# Mapping a nanobody interface on an ABC transporter ATPase domain, one mutant at a time

Target, an ATP-binding cassette (ABC) domain-containing protein from Streptomyces: FQAFNLLPTLTALENITLPMDIAGRKPDAEWLNRVVETVGLAGRLKHRPTELSGGQQQRVAVARALAARPEIIFGDEPTGNLDSR
Starting nanobody, the first parent: QVQLVESGGGLVQAGGSLRLSCAVSGRTSGIKMIGWFRQAPGKEREFVAGIFIRDGTLYVADSAKGRFTISRDNAKNSVYLQMDSLKPEDTALYYCAALRRSDDSDPSDDDVELYWGQGTQVTVSS

In silico complex, binder last:
């Protein structure tokens, strides 16, 4: 799976943010934290690929694909938080 | 283990619509995120749309904004991708993916597993 093509000299976090860094865009900090928590990499952000399992490397690649903050449409809650009571 | 089975792909004319389905089975408790990725020949697999399970937040990649809608049906354990206004550039193998945290282990970053389906082909002709 080509998503494992992580740069070995960069940390997991640096690999995750790399596409935005190249584009000159800043990552949204709240979104990035949510992505990292969701893929289960919060304790591994300073590790380099040689320090990660194959499964962890794949999750870094997934986080990299998500890091550019996609358009958030709405949550599972009803429109406008009508059900949030 | 989680099994993901995609269906609904096919050949469609540009401007047309398709609805992809992802049937989720196995140990589904602990799934944190489920979504769709796609891969065109010679390109990297890219994110399309996803759902955070805890709060149901939906998100869609910029390339699909306004055209694709992700939804789920908990009773059927299924996630759907409604694709409208299809373009030839949308031609790809579409994969369902899930991130699952094990309920049986101590909380740690190593407890998250990533699962992929086999993919369903979408081909959009002009």
């Amino acid at each position: 799976f080509q998503a494992f093509n992580l740069l070995p000299t960069l940390t997991a976090l640096e690999n995750i943010t790399l596409p935005m860094d190249i584009a000159g865009r800043k990552p949204d900090a709240e979104w990035l934290n949510r992505v990292v928590e969701t893929v289960g990499l919060a304790g591994r952000l300073k590790h380099r690929p040689t320090e990660l399992s194959g499964g962890q490397q794949q999750r870094v690649a997934v986080a990299r694909a998500l890091a550019a903050r996609p358009e958030i449409i709405f949550g599972d809650e009803p429109t406008g938080n009508l059900d949030s009571r | 283990q989680v099994q993901l089975v995609e269906s609904g792909g096919g050949l469609v004319q540009a401007g047309g619509s398709l609805r992809l389905s992802c049937a989720v089975s196995g140990r589904t408790s602990g799934i944190k995120m489920i979504g769709w990725f796609r891969q065109a020949p010679g390109k990297e697999r890219e994110f399309v749309a996803g759902i955070f399970i805890r709060d149901g937040t939906l998100y869609v990649a910029d390339s699909a904004k306004g055209r694709f809608t992700i939804s789920r049906d908990n009773a059927k354990n299924s996630v759907y991708l409604q694709m409208d206004s299809l373009k030839p550039e949308d031609t790809a193998l579409y994969y369902c993916a899930a991130l699952r945290r094990s309920d049986d282990s101590d909380p740690s970053d190593d407890d998250v597993e990533l699962y992929w389906g086999q993919g369903t082909q979408v081909t959009v002709s002009s």

ABC domains bind and hydrolyse ATP, typically to power transport across membranes. Every structure described here is a computed model, and every change in binding is a prediction that nobody has measured.

The modelled site on the target combines greasy patches with charge. W31, R34, E37 and T38 lie on one helix, with V39 and G40 just after them. Q58, R59 and V62 are on another helix, followed by A65 and L66, and the stretch from P70 to D76 forms an edge. The nanobody covers the site with all three CDRs and some framework. Its residues are numbered sequentially along the chain, not by an antibody scheme. Each mutant was built on the parent, the best design so far.

## 1. L58H

This mutation replaced a CDR2 leucine with histidine. Predicted affinity stayed about the same, so the parent was kept. L58 had paired backbone to backbone with target I73. H58 kept that pairing, and its side chain added hydrogen bonds to the backbone of I73 and G75 and contacts with I73 and F74. The extra polar contacts perhaps brought little net gain because they sit at an exposed edge.

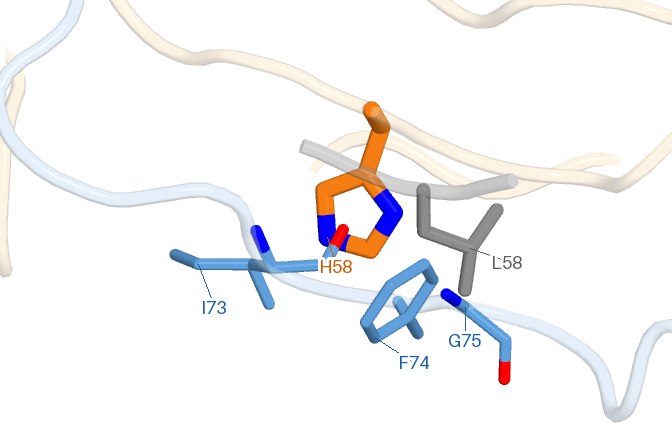
L58H beside target residues I73, F74 and G75, with the old side chain in gray, the new one in orange and the target in blue. Throughout, dashed lines are the polar contacts of just the one model drawn; the description keeps to bonds found in a majority of the models.

## 2. F52L + Y59Q + L99K + V112T

Two mutations fell in CDR2 and two in CDR3. Predicted affinity decreased sharply, and the parent stayed. In the parent, F52 lay against W31, R34 and T38; Y59 against W31, L66, P70 and I72; L99 against V39 and R59; and V112 against V39, G40 and R59, with a backbone hydrogen bond to R59. The mutant's pose was too uncertain to read new contacts. Losing two aromatic rings may have hurt, but the four changes cannot be separated.

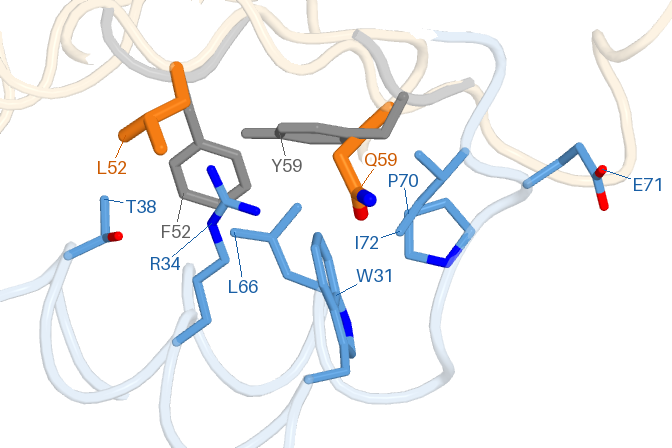
Y59Q and F52L laid onto the parent's pose, near target residues W31, R34, T38, L66, P70, E71 and I72.

## 3. D55H

Here a CDR2 aspartate became histidine. There was no real change in predicted affinity, and the parent carried on. D55 had formed a salt bridge with target R34, while H55 held no lasting contact. Elsewhere, the binder's K32 gained a hydrogen bond to the backbone of E37, which may have offset the lost charge pair.

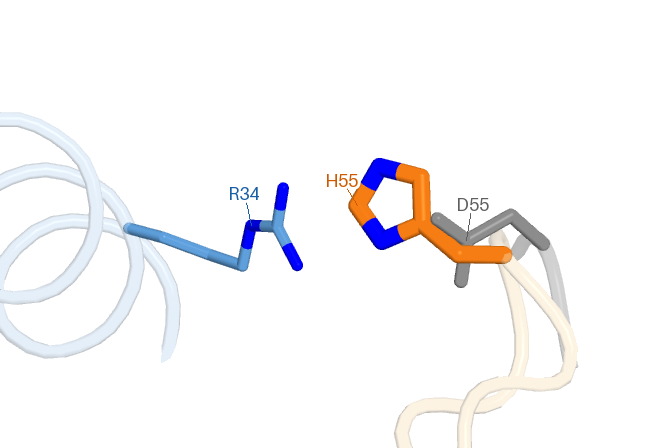
D55H opposite target residue R34.

## 4. T28I + T57S + V112T + L114D

These mutations touched all three CDRs. The result was a large decrease in predicted affinity, leaving the parent in place. T28 had no lasting target contact and T57 only grazed R34, I72 and F74. V112 contacted V39, G40 and R59, and L114 rested on Q58 and R59. No dependable pose emerged for the mutant. Swapping greasy L114 for a charged aspartate is a plausible cost, though not one this mutant isolates.

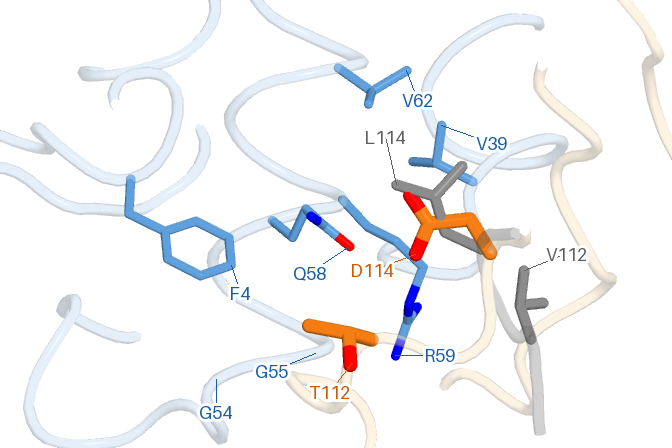
V112T and L114D laid onto the parent's pose, near target residues F4, V39, G54, G55, Q58, R59 and V62.

## 5. D109M

A CDR3 aspartate gave way to methionine. Predicted affinity was essentially unchanged, and the parent remained. D109 had contacted G40 and L41 and made hydrogen bonds to the backbone of G43 and R44; M109 merely brushed G40. Losing so much for so little effect suggests that those polar contacts contributed little overall.

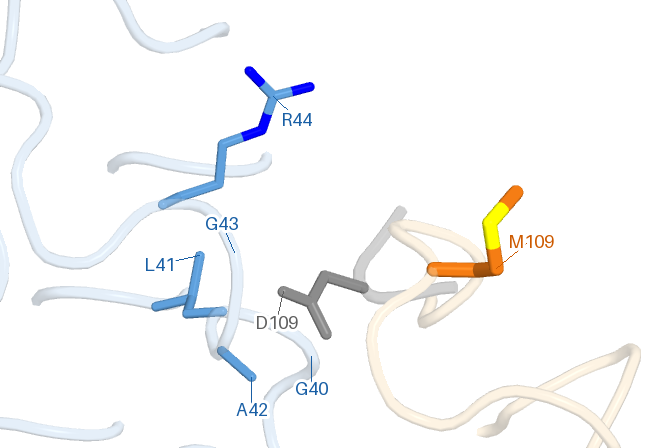
D109M near target residues G40, L41, A42, G43 and R44.

## 6. L58I

This mutation exchanged the CDR2 leucine for its isomer, isoleucine. Predicted affinity decreased, and the parent was retained. The binder shifted in the model: residue 58 lost its backbone pairing with I73, K65 lost its salt bridge with E71, and L99 came away from R59. Those losses fit the decrease, but the two side chains are alike in size and greasiness, so the contacts do not say why the shift occurred.

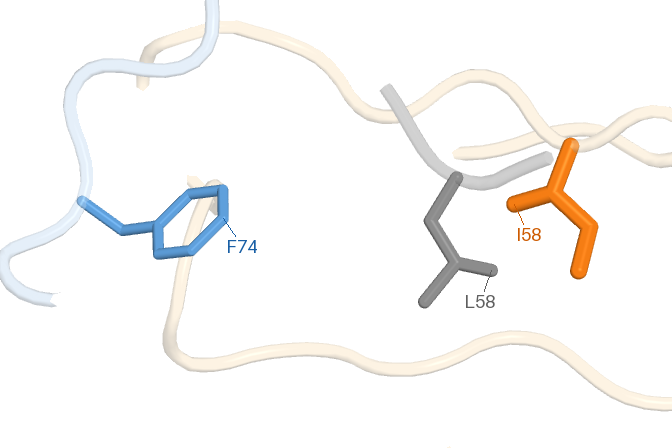
L58I near target residue F74.

## 7. L114Y

In CDR3, tyrosine took the place of L114. Predicted affinity decreased by a large margin, so the parent stood. L114 had nestled against Q58 and R59, and the model could not place the mutant reliably. As this was a single change, the decrease belongs to it. Tyrosine is bulkier than leucine and carries a polar hydroxyl, so it may simply not fit this spot.

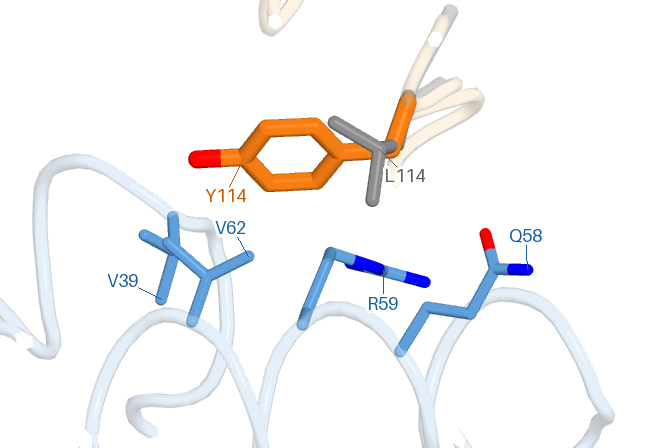
L114Y near target residues V39, Q58, R59 and V62.

## 8. D55Y + T57M + D110E + L114N

Two CDR2 and two CDR3 positions changed together. Predicted affinity decreased, and the parent was unchanged. D55 had its salt bridge with R34, T57 made slight contacts, D110 paired with R44 and hydrogen-bonded to Q56, and L114 lay on Q58 and R59. The new arrangement could not be modelled with confidence. Polar asparagine is a poor stand-in for leucine's greasy surface, which may be part of the cost.

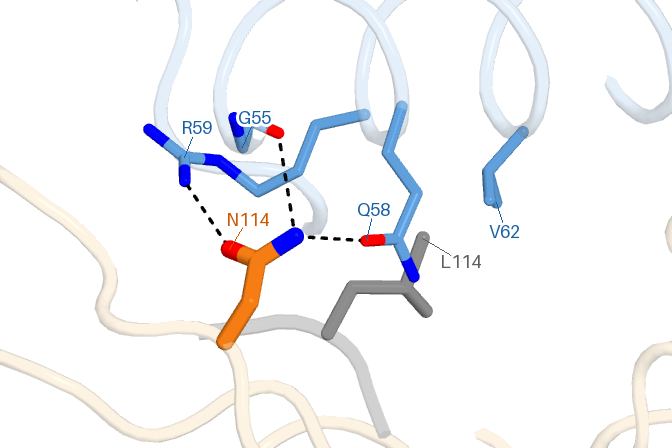
L114N near target residues G55, Q58, R59 and V62.

## 9. F52N + G56L + L99R + R101K

This set again spanned CDR2 and CDR3. It brought a large decrease in predicted affinity, and the parent held its place. F52 had covered W31, R34 and T38, and L99 had covered V39 and R59; G56 and R101 made only glancing contacts. The mutant had no trustworthy pose. One possible factor is L99R, which would bring a positive charge towards the target's own R59.

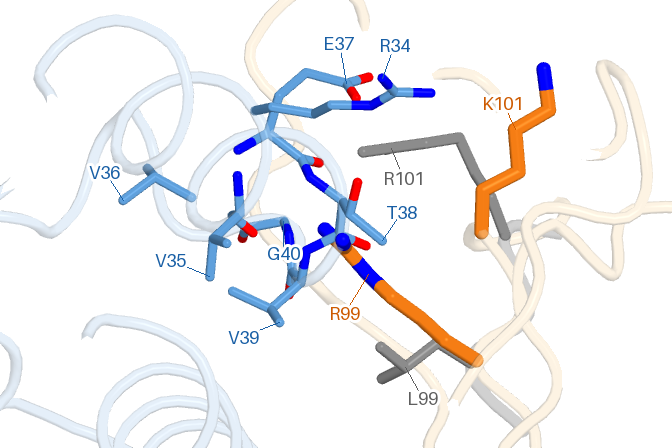
L99R and R101K laid onto the parent's pose, near target residues R34, V35, V36, E37, T38, V39 and G40.

## 10. I53P

Proline replaced an isoleucine in CDR2. Predicted affinity increased, and the mutant became the new parent. Neither I53 nor P53 made a lasting contact with the target, so the interface does not explain the gain. Proline is more rigid than isoleucine and might steady the loop, but that is only a guess.

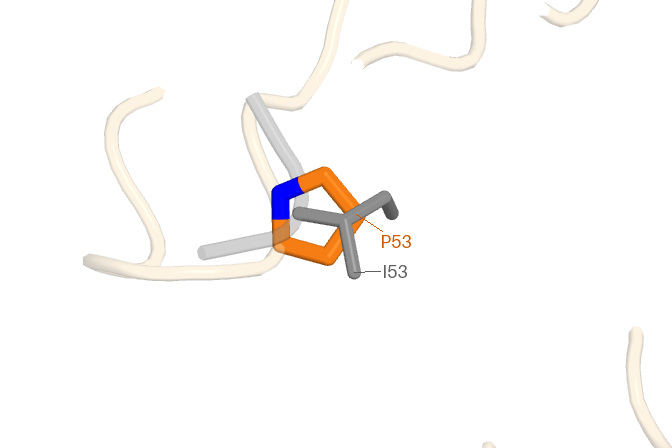
I53P in CDR2, with no target residue close enough to be drawn.

## 11. F52L + G56R + D109N + V112A

Built on the I53P parent, this mutant changed two residues in each of CDR2 and CDR3. Predicted affinity decreased, so I53P stayed as parent. L52 kept W31 but lost R34 and T38. A112 kept its backbone hydrogen bond to R59 and touched that residue, but lost V39 and G40. N109 gave up a backbone hydrogen bond to R59, R56 barely reached G75, and R101 gained contact with G40. The smaller side chains at 52 and 112 probably covered less greasy surface.

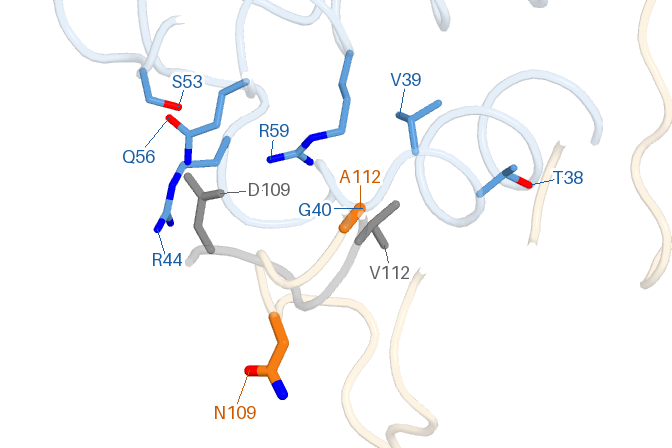
V112A and D109N near target residues T38, V39, G40, R44, S53, Q56 and R59.

## 12. D55E + V112L

Both mutations were conservative, one in CDR2 and one in CDR3. Even so, predicted affinity decreased greatly, and the parent was kept. D55 had been paired with R34, while V112 contacted V39 and G40 and hydrogen-bonded to R59 through its backbone. The model gave no reliable pose. Each new side chain keeps the old character but is larger, so crowding is a reasonable suspicion, with no way to tell which position suffered.

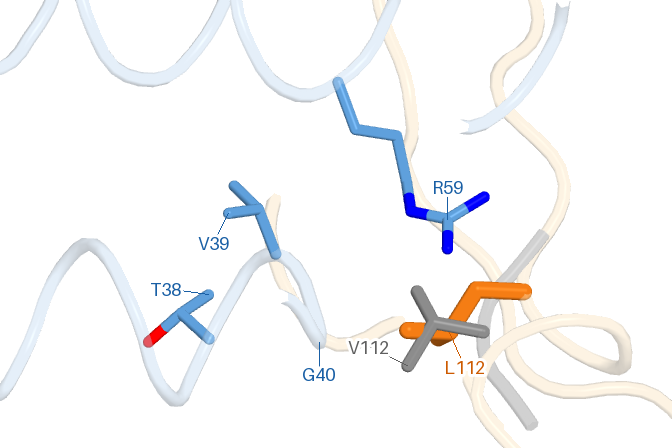
V112L near target residues T38, V39, G40 and R59.

## 13. K32R + F52E + P107D + D110Y

These mutations covered CDR1, CDR2 and CDR3. Predicted affinity decreased strongly, and the parent survived. R32 kept the hydrogen bond to the backbone of E37 but lost T38. E52 gained a salt bridge with R34 and a hydrogen bond to T38, yet gave up W31. Y110 lost the salt bridge D110 had made with R59, and residue 107 touched nothing before or after. New polar contacts at 52 may not repay the lost aromatic surface.

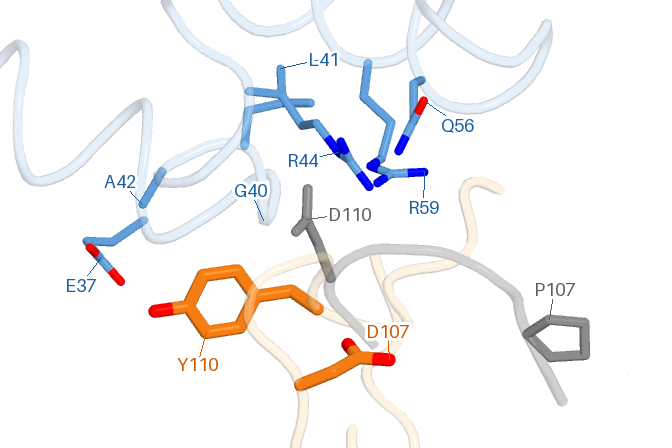
D110Y and P107D near target residues E37, G40, L41, A42, R44, Q56 and R59.

## 14. L58G + V112T

One mutation was in CDR2 and the other in CDR3. Predicted affinity increased, and this double mutant became the parent. G58 kept the backbone pairing with I73 and extended it to F74. T112 kept V39 and the backbone hydrogen bond to R59 but lost G40, while K32 gained a hydrogen bond to the backbone of T38. Since L58 had bonded through its backbone, removing its side chain may have cost little. The pair's gain cannot be divided.

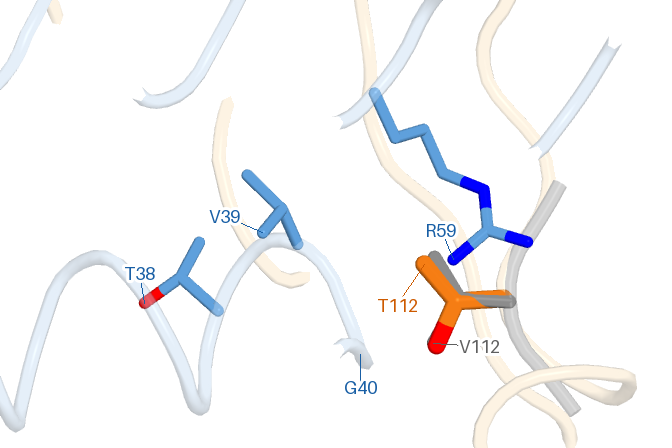
V112T near target residues T38, V39, G40 and R59.

## 15. Y59W + L99F

Two contact residues took on larger aromatic rings. Predicted affinity decreased greatly, and the parent remained. W59 held W31 and P70 and gained L66, but lost I72 and a hydrogen bond to R34. F99 traded T38 for V62 while keeping V39 and R59. The binder shifted, and K32 lost its contacts with E37 and T38. Added bulk may have forced that movement.

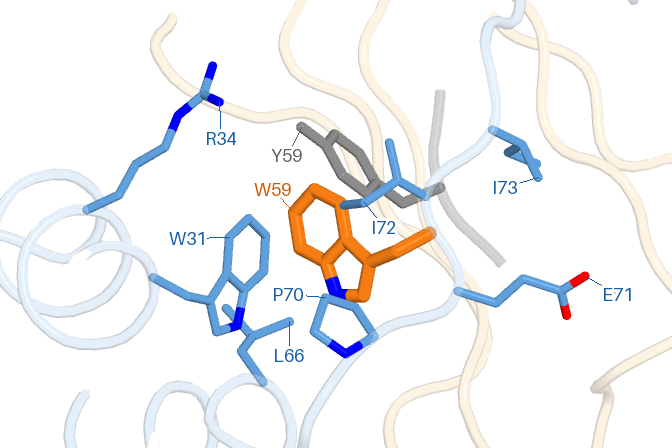
Y59W near target residues W31, R34, L66, P70, E71, I72 and I73.

## 16. Y59W

This was the tryptophan mutation by itself. Predicted affinity decreased, though less severely than with L99F alongside, and the parent stayed. W59 made the same contacts as in the previous mutant. The pose moved again, this time costing D110 its hydrogen bond to Q56 and both L114 and W116 their contact with V62. The larger ring may not have fitted without displacing its neighbours.

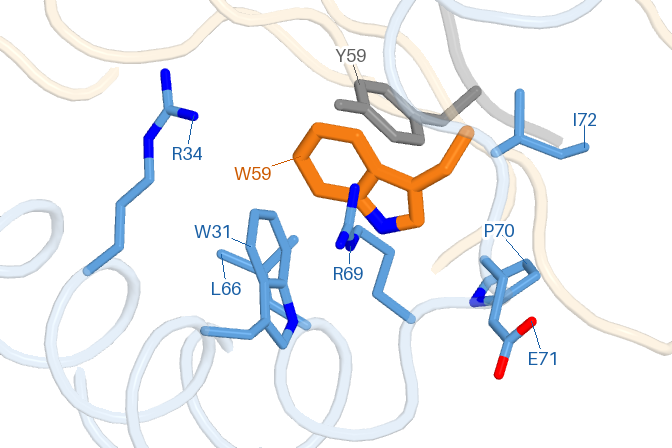
Y59W as a single mutation, near target residues W31, R34, L66, R69, P70, E71 and I72.

## 17. Y59D

Aspartate now replaced the same CDR2 tyrosine. There was a large decrease in predicted affinity, and the parent was kept. D59 touched W31 and R69 but lost P70, I72 and the hydrogen bond to R34. R101 gained hydrogen bonds to the backbone of E37 and T38, while K32 lost its own to the same two residues. A small charged side chain probably cannot replace an aromatic ring on this greasy surface.

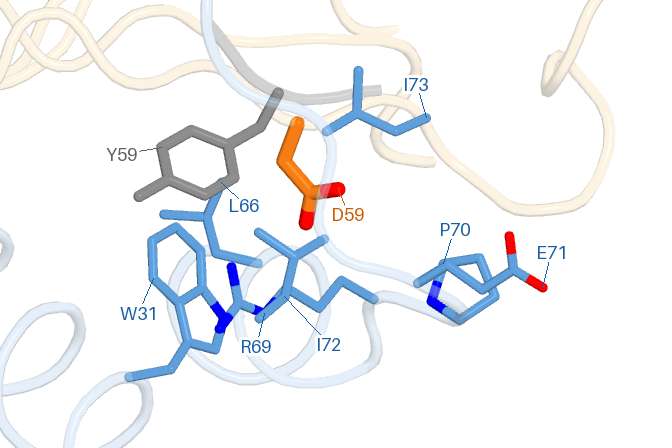
Y59D near target residues W31, L66, R69, P70, E71, I72 and I73.

## 18. M33F + G58F + Y59W + D109S

This mutant changed one CDR1 residue, two in CDR2 and one in CDR3. Predicted affinity increased, and it became the parent. F33 rested on L66. F58 kept a backbone pairing with F74 and added side-chain contact there, while W59 covered W31, P70 and I73. S109 lost a salt bridge with R44. The pose shifted: D62 gained a hydrogen bond to the backbone of E71, while V60 lost its pairing with that residue. Extra aromatic surface may explain the gain, but no single mutation can claim it.

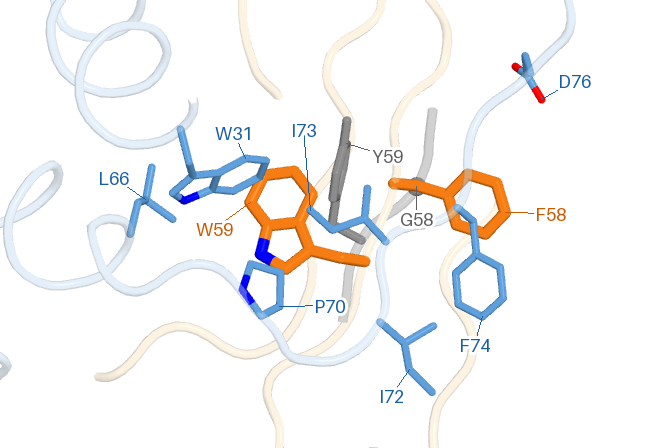
Y59W and G58F near target residues W31, L66, P70, I72, I73, F74 and D76.

## The best design

The last mutant was the best overall, with a large predicted increase in affinity over the start. It carries M33F, I53P, L58F, Y59W, D109S and V112T.

Final nanobody: QVQLVESGGGLVQAGGSLRLSCAVSGRTSGIKFIGWFRQAPGKEREFVAGIFPRDGTFWVADSAKGRFTISRDNAKNSVYLQMDSLKPEDTALYYCAALRRSDDSDPSSDDTELYWGQGTQVTVSS

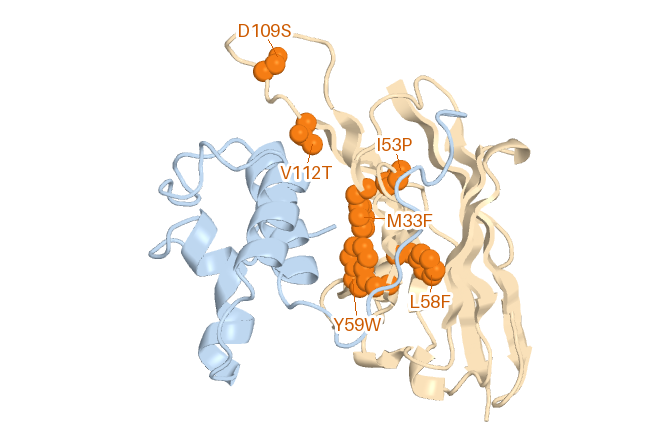
The whole final complex, with the target in pale blue, the binder in pale orange and side chains that differ from the start as orange spheres.

## What this target wants from a binder

The predictions favor aromatic side chains against the patch around W31, L66 and P70. F52 fits there, and every mutant that replaced it lost predicted affinity, though always with other changes. Position 59 also favors a ring: aspartate alone was very costly, and tryptophan helped only in the company of other mutations.

Near Q58, R59 and V62, they favor leucine at 114. Tyrosine alone was strongly unfavorable, and the sets containing aspartate or asparagine also lost. Leucine looks suitable at 99 too, where lysine, arginine and phenylalanine appeared only in losing sets. An acid at 110 can pair with R59, and both sets that changed it lost.

Position 58 seems to need its backbone pairing with the I73 and F74 edge more than any one side chain. Histidine was neutral, isoleucine lost the pairing and was worse, and glycine and phenylalanine each appeared in a favorable set. Position 109 looks tolerant, and the salt bridge from D55 to R34 looks helpful at most, since D55H changed little. Threonine at 112 is acceptable in the right setting, though it also appeared in losing sets. Proline at 53 helped without touching the target.

What to avoid, on these predictions, is trading greasy or aromatic contacts for charge, adding bulk beside R59, and assuming that a mutation will behave the same way in a new background.